The site on this chorismate lyase, from an unclassified gammaproteobacterium, poses an awkward chemical problem. Much of it is loop, and its few nonpolar side chains lie among lysines, arginines and aspartates that are well solvated by water. A partner has to cover the nonpolar patches while compensating for every polar group it buries. No binding has been measured here: all structures and outcomes are computed predictions.

The target sequence: MNTLLNALNNIERDWLQSPQSLTKRLREFTHNKITHHLFYDGWGTADNLALAALSIDRTIKTWIRRMEWRYENEIWVPCSVIIPETSITDNTRELKNIKNQSIGDILFQDKKLMRTDFTFYKNSENNWTRHSIFYFKQQPLLIIENFLPPFFEKLCA

The starting design, a 71-residue minibinder: NRNKPVPSAKELKKAKIYAKNFFKSDDRTEKLILARQALARLLANSDVDLDALSDEEIFALFDKEYKKNLA

This is the structural model for those sequences.
């Protein structure tokens, strides 16, 4: 697997590598006290990392969602969802109308959902980050999840 | 006759992760997603079209391939 993850203990590694819905797992772990906070949902500019991950060029517009998972007034997992305009079809139009619902709750209703392996790295703020491409109704979208220290502290408590 | 591809060690390792989570899950849709993900790794070098299979065919194929490769 990724040697970068050797810095994490077994519990932390299991969480970052899990193919489970993170939404479902966070709800189970917190006894449904985890909260979802959307703060951006609209057209935007994908950065070079997102363009490369999605294999799209700069001329393709993207629908961007930015939200975070919070527990007891602490931010645990900031997330970004980057959806190429070409992935928004008549069959996937709900992707623009998710509002403050977790996108995971939408994606994991597709019994044919596929995803790429996770890519793991430390972001510019030195936080553990993973991303993968999901194929929702065969349309690609990128999800990026940052895991902050309060989350790891609670896992290990 | 060597007509059946064999999954790589990397693909087996990833399939084991999906299979572990398949057995932990109590949700049918999640089980189908995980089974399809595991099969995509186990059958990566084959011509099987997983999208053409029914839900029950997916479960049956997953059970067969799990026992063959991962159990």
């Amino acid at each position: 697997m990724n040697t970068l993850l050797n810095a994490l203990n077994n519990i932390e590694r299991d969480w970052l590598q899990s193919p489970q819905s993170l939404t479902k797992r966070l709800r189970e772990f917190t006894h449904n006290k985890i909260t979802h906070h959307l703060f951006y949902d609209g057209w935007g500019t994908a950065d070079n990392l997102a363009l490369a991950a999605l294999s799209i060029d700069r001329t393709i517009k993207t629908w961007i969602r930015r939200m975070e998972w919070r527990y007891e007034n602490e931010i645990w997992v900031p997330c970004s969802v980057i959806i190429p305009e070409t992935s928004i079809t008549d069959n996937t139009r709900e992707l623009k109308n998710i509002k403050n619902q977790s996108i995971g709750d939408i994606l994991f209703q597709d019994k044919k959902l596929m995803r790429t392996d996770f890519t793991f790295y430390k972001n510019s703020e030195n936080n553990w980050t993973r991303h993968s491409i999901f194929y929702f109704k065969q349309q690609p979208l990128l999800i990026i999840e940052n895991f902050l220290p309060p989350f790891f502290e609670k896992l290990c408590a | 006759n060597r007509n059946k591809p064999v999954p790589s060690a990397k693909e087996l390792k990833k399939a084991k992760i999906y299979a572990k989570n398949f057995f932990k899950s109590d949700d049918r849709t999640e089980k189908l997603i995980l089974a399809r993900q595991a099969l995509a790794r186990l059958l990566a070098n084959s011509d099987v079209d997983l999208d053409a299979l029914s839900d029950e065919e997916i479960f049956a194929l997953f059970d067969k391939e799990y026992k063959k490769n991962l159990a």

In the starting model, the binder's first helix brings Ile17, Tyr18 and Asn21 against the target's Pro19. Its second helix follows the target's surface from Phe108 to Asp117, and binder Asp51 and Asp55 reach the target's Lys112 and Lys111, respectively. Each candidate is made by mutating the incumbent, the best design so far, and is compared with it. All mutations are in the binder.

## Candidate 1: positions 14, 21 and 33

K14A, N21D and I33L together are predicted to bind far more weakly than the incumbent. Before mutation, binder Lys14 lies against target Asp117, Asn21 against Pro19, and Ile33 against Phe108, Asp110, Lys111 and Leu113. Afterward, the model cannot place the binder reliably. A side chain has been shortened, a charge added and a branch moved, and this candidate cannot separate their effects.

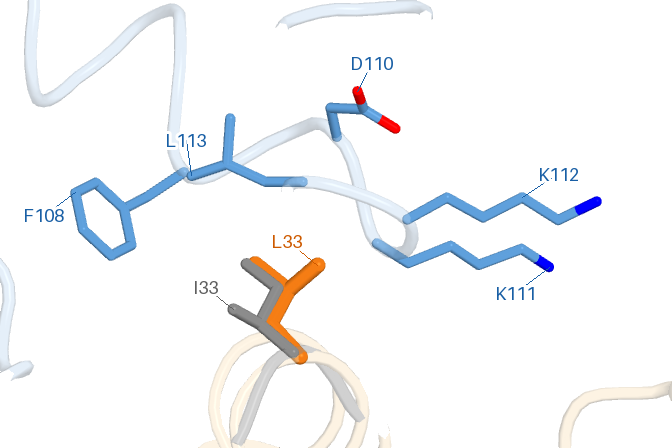
I33L is overlaid near target Phe108 and Asp110 to Leu113, with the old side chain gray, the new one orange and target residues blue. Here and below, any dashes link polar atoms that lie close in one sampled model; the text counts only contacts that most of the models share.

## Candidate 2: position 32

For L32Q, the computed verdict is a large loss. Leu32, in the binder's second helix, rests against target Lys111, whereas the glutamine variant has no dependable docking. A lysine offers a chain of methylene groups beneath its charge, and leucine plausibly suits that surface better than an amide does.

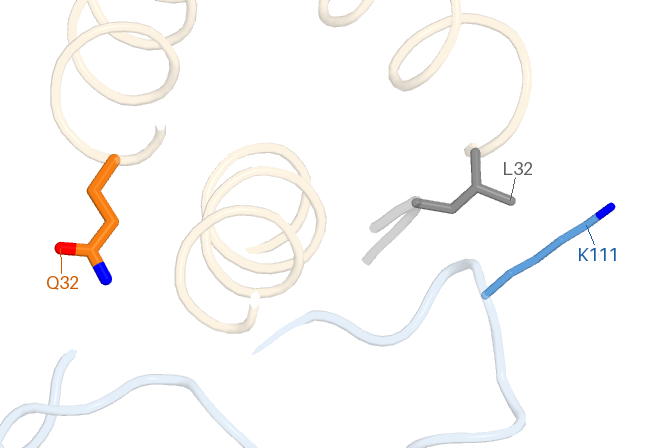
L32Q is overlaid beside target Lys111.

## Candidate 3: positions 32, 37 and 41

Were the binder to take on L32V, Q37R and R41M, the expected result would be a severe loss of binding. The mutations shorten the leucine at target Lys111, replace a glutamine that hydrogen-bonds to the backbone of target Arg115, and remove a salt bridge to target Asp117. No trustworthy complex emerges, and any of these changes could be responsible.

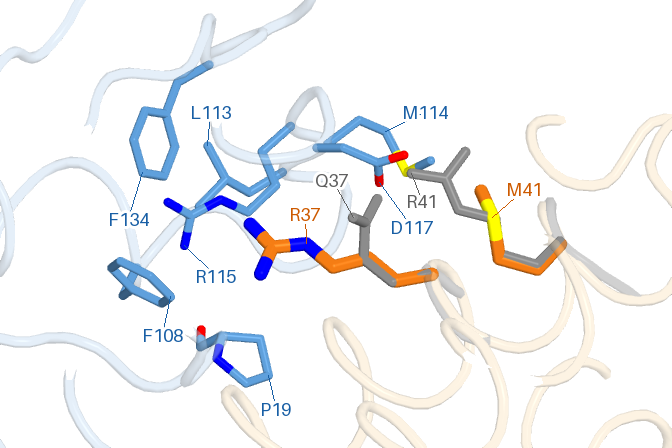
Q37R and R41M are overlaid near target Pro19, Phe108, Leu113 to Arg115, Asp117 and Phe134.

## Candidate 4: position 33

Our model suggests that I33L alone greatly hinders recognition of the target. Binder Ile33 nestles among target Phe108, Asp110, Lys111 and Leu113, but with leucine the binder's placement becomes uncertain. The two residues are isomers, so the site appears to read the shape of the side chain. This mutation could by itself account for candidate 1, which leaves its companions there unjudged.

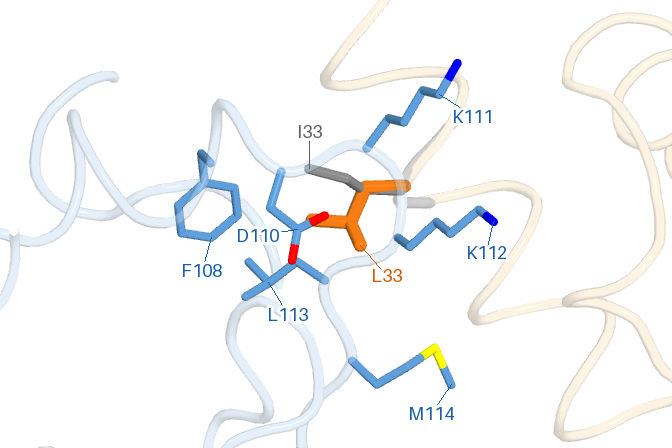
I33L is overlaid beside target Phe108 and Asp110 to Met114.

## Candidate 5: position 14

Set against the incumbent, K14R is about equivalent in predicted binding. Like lysine, the arginine in the binder's first helix touches target Asp117, and it also forms a salt bridge to it. An exposed ion pair may earn little more than it costs in desolvation. The incumbent keeps Lys14.

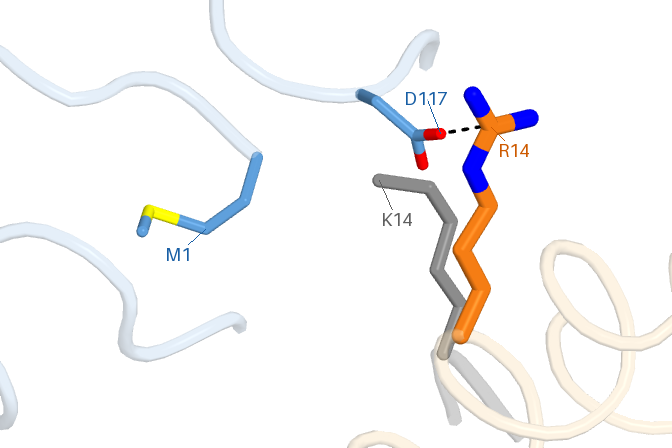
K14R is shown with target Met1 and Asp117.

## Candidate 6: position 36

R36Y receives a computed verdict of heavy loss. Binder Arg36 lies along target Lys112 despite their like charges. With tyrosine the binder docks differently, and the ring only grazes target Asn2. Removing an apparent repulsion is thus no guarantee of progress, perhaps because the long, flexible arginine supplies useful contact while keeping its charge in water.

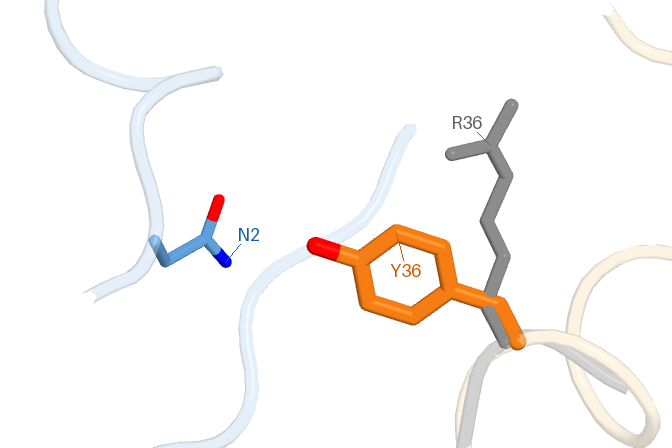
R36Y is overlaid beside target Asn2.

## Candidate 7: positions 20, 26 and 55

If the binder took on K20F, D26R and D55W, predicted binding would fall sharply. Each original residue forms a salt bridge: binder Lys20 with target Asp14, binder Asp26 with target Lys24, and binder Asp55 with target Lys111. Two become aromatic and one reverses its charge, leaving no credible docking. Lost charge complementarity is a reasonable explanation, though no single bridge is shown to be essential.

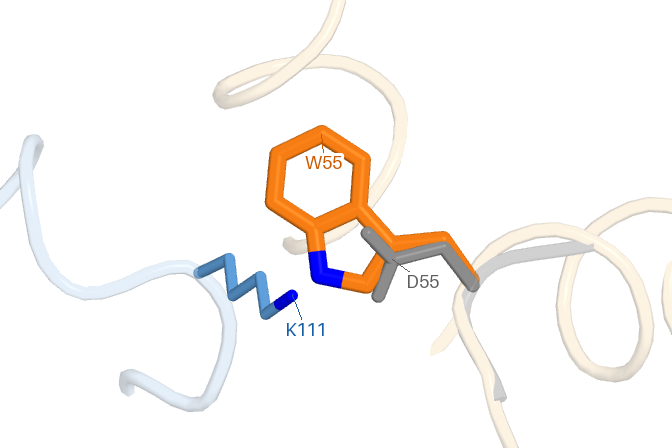
D55W is overlaid beside target Lys111.

## Candidate 8: position 18

The model suggests that Y18R strongly impairs recognition. Binder Tyr18 sits against target Pro19, and the arginine variant finds no well-defined position on the target. Aromatic faces pair well with proline rings, and a flexible cation is probably a poor substitute.

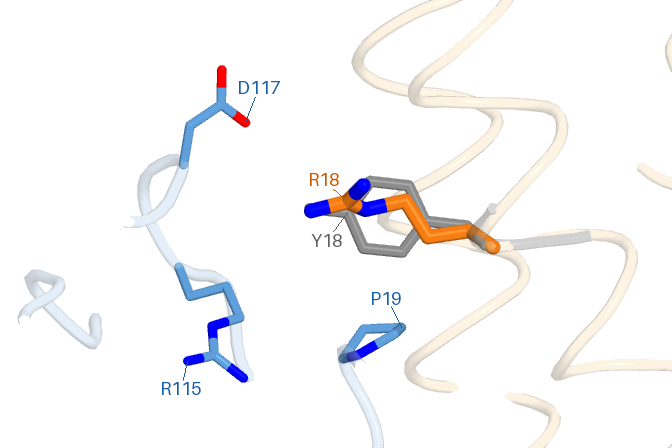
Y18R is overlaid near target Pro19, Arg115 and Asp117.

## Candidate 9: position 51

Compared with the incumbent, D51G is predicted to bind much more weakly. Asp51, in a binder loop, hydrogen-bonds through its backbone to target Lys112; with glycine, the whole complex is in doubt. Glycine retains the backbone groups, so the aspartate side chain may help by positioning them or by offering negative charge near the lysine.

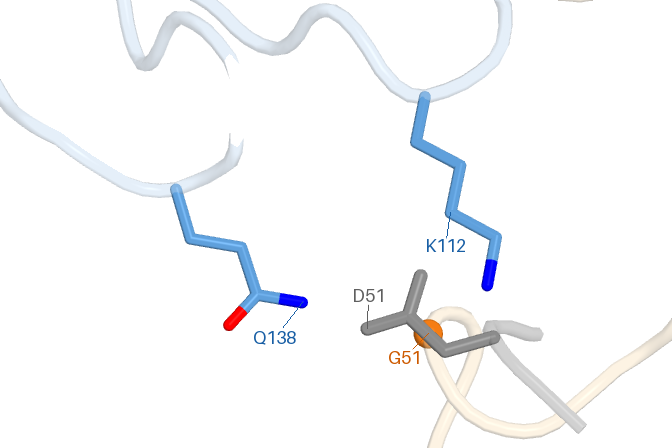
D51G is shown with target Lys112 and Gln138.

## Candidate 10: positions 5, 13 and 21

For P5G, K13E and N21Y together, the computed verdict is a gain. Binder position 5 has no persistent target contact before or after. Glu13 settles against target Met1, which Lys13 only brushed. Where Asn21 touched target Pro19, Tyr21 spans Ser18, Pro19 and Gln20 and hydrogen-bonds to target Asp14.

Other binder residues also gain contacts: Tyr18 hydrogen-bonds to target Asp117, Gln37 leans on target Arg115, and Arg41 bonds to the Arg115 backbone. The new tyrosine is an attractive explanation, but the credit belongs to the set. All three mutations pass into the new incumbent.

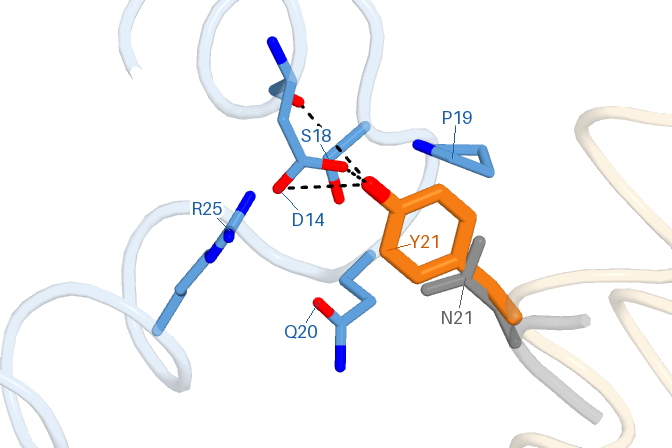
N21Y is shown with target Asp14, Ser18, Pro19, Gln20 and Arg25.

## Candidate 11: position 46

Were the binder to adopt S46T, the expected result would be improved binding. Neither serine nor threonine at this loop position makes lasting contact with the target, so the contacts do not explain the gain. Thr46 is carried forward in the incumbent.

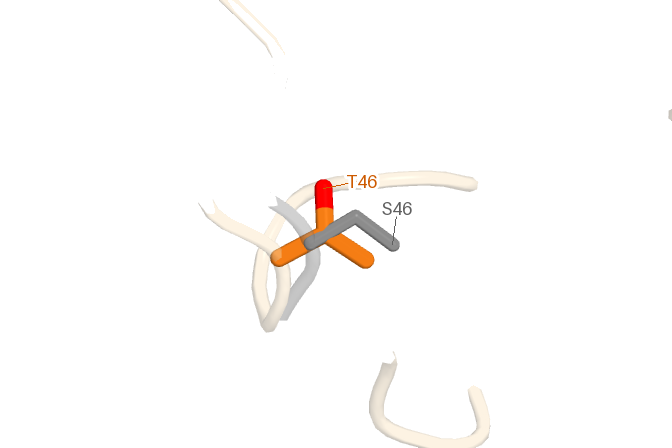
S46T is shown with no target residue near enough to draw.

## Candidate 12: position 32

Our model suggests that L32Q, applied to the present incumbent, severely hinders recognition. Binder Leu32 still rests on target Lys111, and glutamine again leaves the docking unresolved. The mutations acquired since candidate 2 do not relieve the apparent need for leucine here.

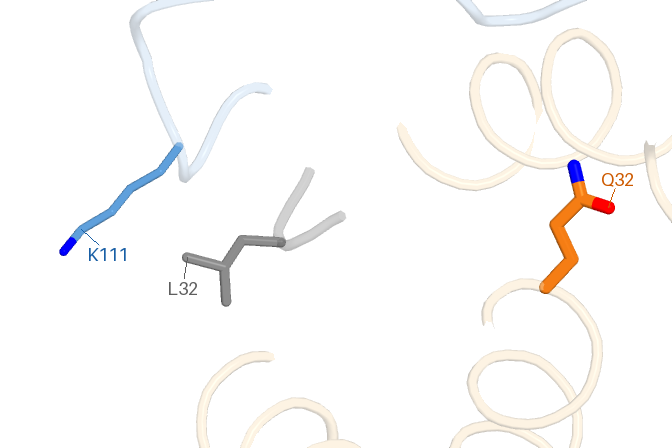
L32Q is overlaid next to target Lys111.

## Candidate 13: positions 17, 18 and 37

Relative to the incumbent, I17V, Y18E and Q37A give weaker predicted binding. Binder Ile17 and Tyr18 had met target Pro19, with Tyr18 also engaging Arg115 and Asp117, while binder Gln37 had bonded to the backbone of target Leu113. The binder now lies elsewhere: Val17 contacts target Ala52, Glu18 just reaches it, and Ala37 has no regular partner. The shift cannot be assigned to any one mutation.

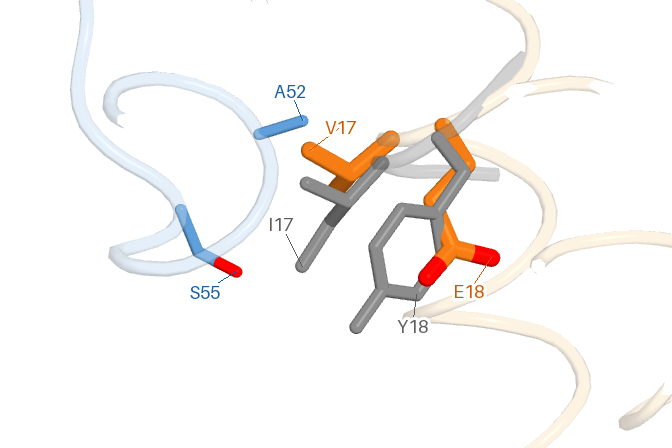
Y18E and I17V are overlaid near target Ala52 and Ser55.

## Candidate 14: position 18

On Y18L, the computed verdict is a large loss. Leucine preserves the contact with target Pro19 but gives up Tyr18's contact with Arg115 and its hydrogen bond to Asp117. Binder Ile17 also loses Pro19, and binder Gln37 and Arg41 lose their interactions with Arg115. Since neither arginine nor leucine serves here, the ring and hydroxyl together seem to hold this part of the interface in register.

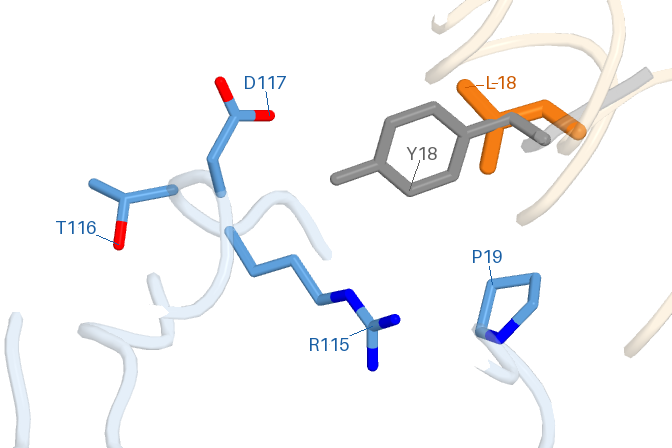
Y18L is shown with target Pro19 and Arg115 to Asp117.

## Candidate 15: position 40

Should the binder take on A40V, predicted binding would drop steeply. Both alanine and valine, in the second helix, touch target Met114, but the variant loses the hydrogen bond that binder Asp51 makes to target Gln138 in the incumbent. The extra methyl groups may crowd a close fit and disturb the binder's neighboring loop.

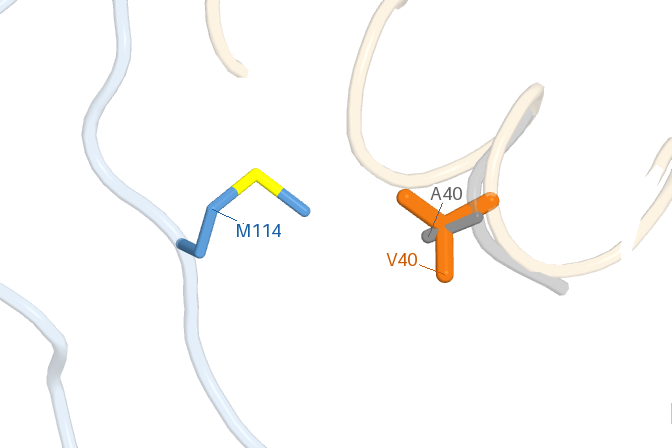
A40V is shown with target Met114.

## Candidate 16: position 37

The model suggests that Q37L hinders recognition. Binder Gln37 hydrogen-bonds to the backbone of target Leu113 and lies against Arg115. Leucine cannot make such a bond, and it ends up beside target Tyr121 in a different docking arrangement. An amide that satisfies the target's backbone likely helps fix the binder's position, consistent with the mixed candidates that carried arginine or alanine here.

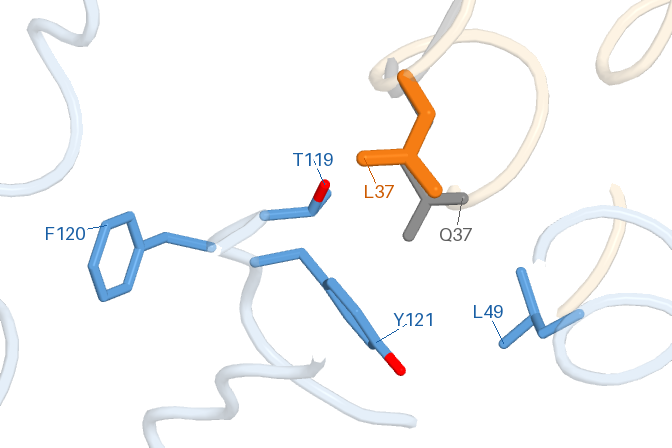
Q37L is overlaid near target Leu49, Thr119, Phe120 and Tyr121.

## Candidate 17: positions 21, 36 and 41

Against the incumbent, Y21F, R36N and R41A are far weaker in predicted binding. They remove the hydroxyl of binder Tyr21, which bonds to target Asp14, the long side chain alongside target Lys112, and the links from binder Arg41 to target Arg115 and Asp117. The binder relocates, with Phe21 meeting target Asn48, Leu51 and Ala52, and with Asn36 and Ala41 lacking stable partners. The value of the hydroxyl alone remains unknown.

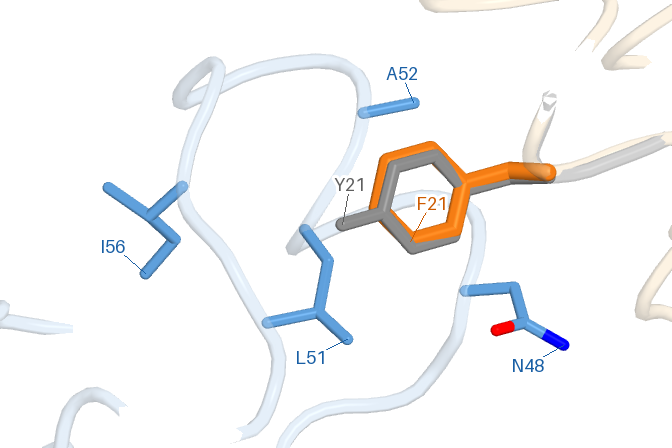
Y21F is overlaid near target Asn48, Leu51, Ala52 and Ile56.

## Candidate 18: position 51

For D51T, the computed verdict is a loss. Binder Asp51 hydrogen-bonds to target Gln138 and, through its backbone, to target Lys112. Threonine keeps neither bond and only skims Lys112. Together with the glycine variant, this suggests that the loop depends on aspartate's charge, its geometry or both.

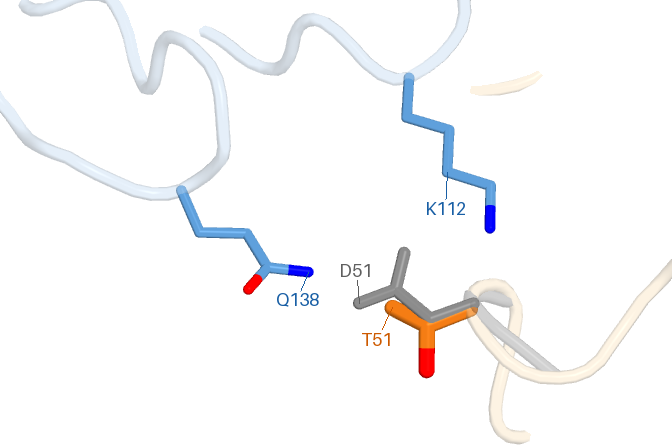
D51T is shown with target Lys112 and Gln138.

## Candidate 19: position 14

Were the binder to take on K14Q, the expected result would be an improvement in binding. Glutamine touches target Asp117 just as lysine did, so the contacts offer no clear reason. Given that arginine's salt bridge brought no advantage earlier, this position apparently does not need a positive charge. The mutation is kept.

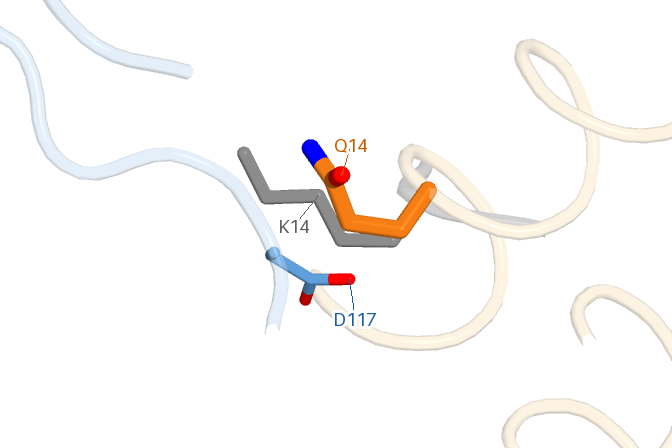
K14Q is shown with target Asp117.

## The resulting design

Candidate 19 is the best design overall, carrying P5G, K13E, K14Q, N21Y and S46T. It is predicted to bind far better than the starting design, and its interface is modelled with confidence.

Its sequence: NRNKGVPSAKELEQAKIYAKYFFKSDDRTEKLILARQALARLLANTDVDLDALSDEEIFALFDKEYKKNLA

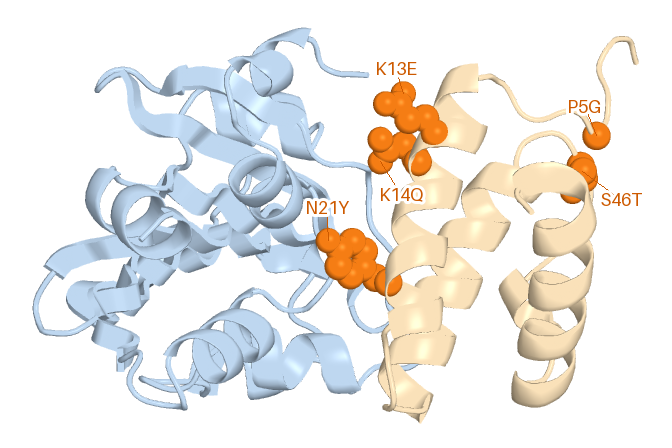
The whole complex is shown with the target pale blue, the binder pale orange and side chains that differ from the start as orange spheres.

## What this target wants from a binder

Around target Pro19, the predictions favor nonpolar surface combined with hydrogen-bonding groups. Binder Ile17, Tyr18, Tyr21 and Leu34 gather there, and the two tyrosines also reach target Asp117 and Asp14, respectively. Tyr18 has direct support from single mutations, whereas Tyr21 arrived together with Gly5 and Glu13. Glutamine is preferred at binder position 14 and threonine at 46, for reasons the contacts do not reveal.

Along the target's stretch from Phe108 to Arg115, the predictions favor a close match of shape from the binder's second helix: leucine at 32, isoleucine at 33, a long arginine at 36 and a small alanine at 40. Binder Gln37 and Asp51 supply hydrogen bonds to this region and to nearby target Gln138. Salt bridges from binder Lys20, Glu30, Arg41 and Asp55 complete the modelled interface, although none was tested alone.

The changes to avoid are added polarity at binder position 32, added bulk at 40, and replacement of the hydrogen-bonding residues at 18, 37 and 51. Even an isomer swap at 33, or exchanging the like-charged arginine at 36 for tyrosine, is predicted to be costly. On this surface the models favor side chains that fit closely and give the target's backbone and polar groups a partner.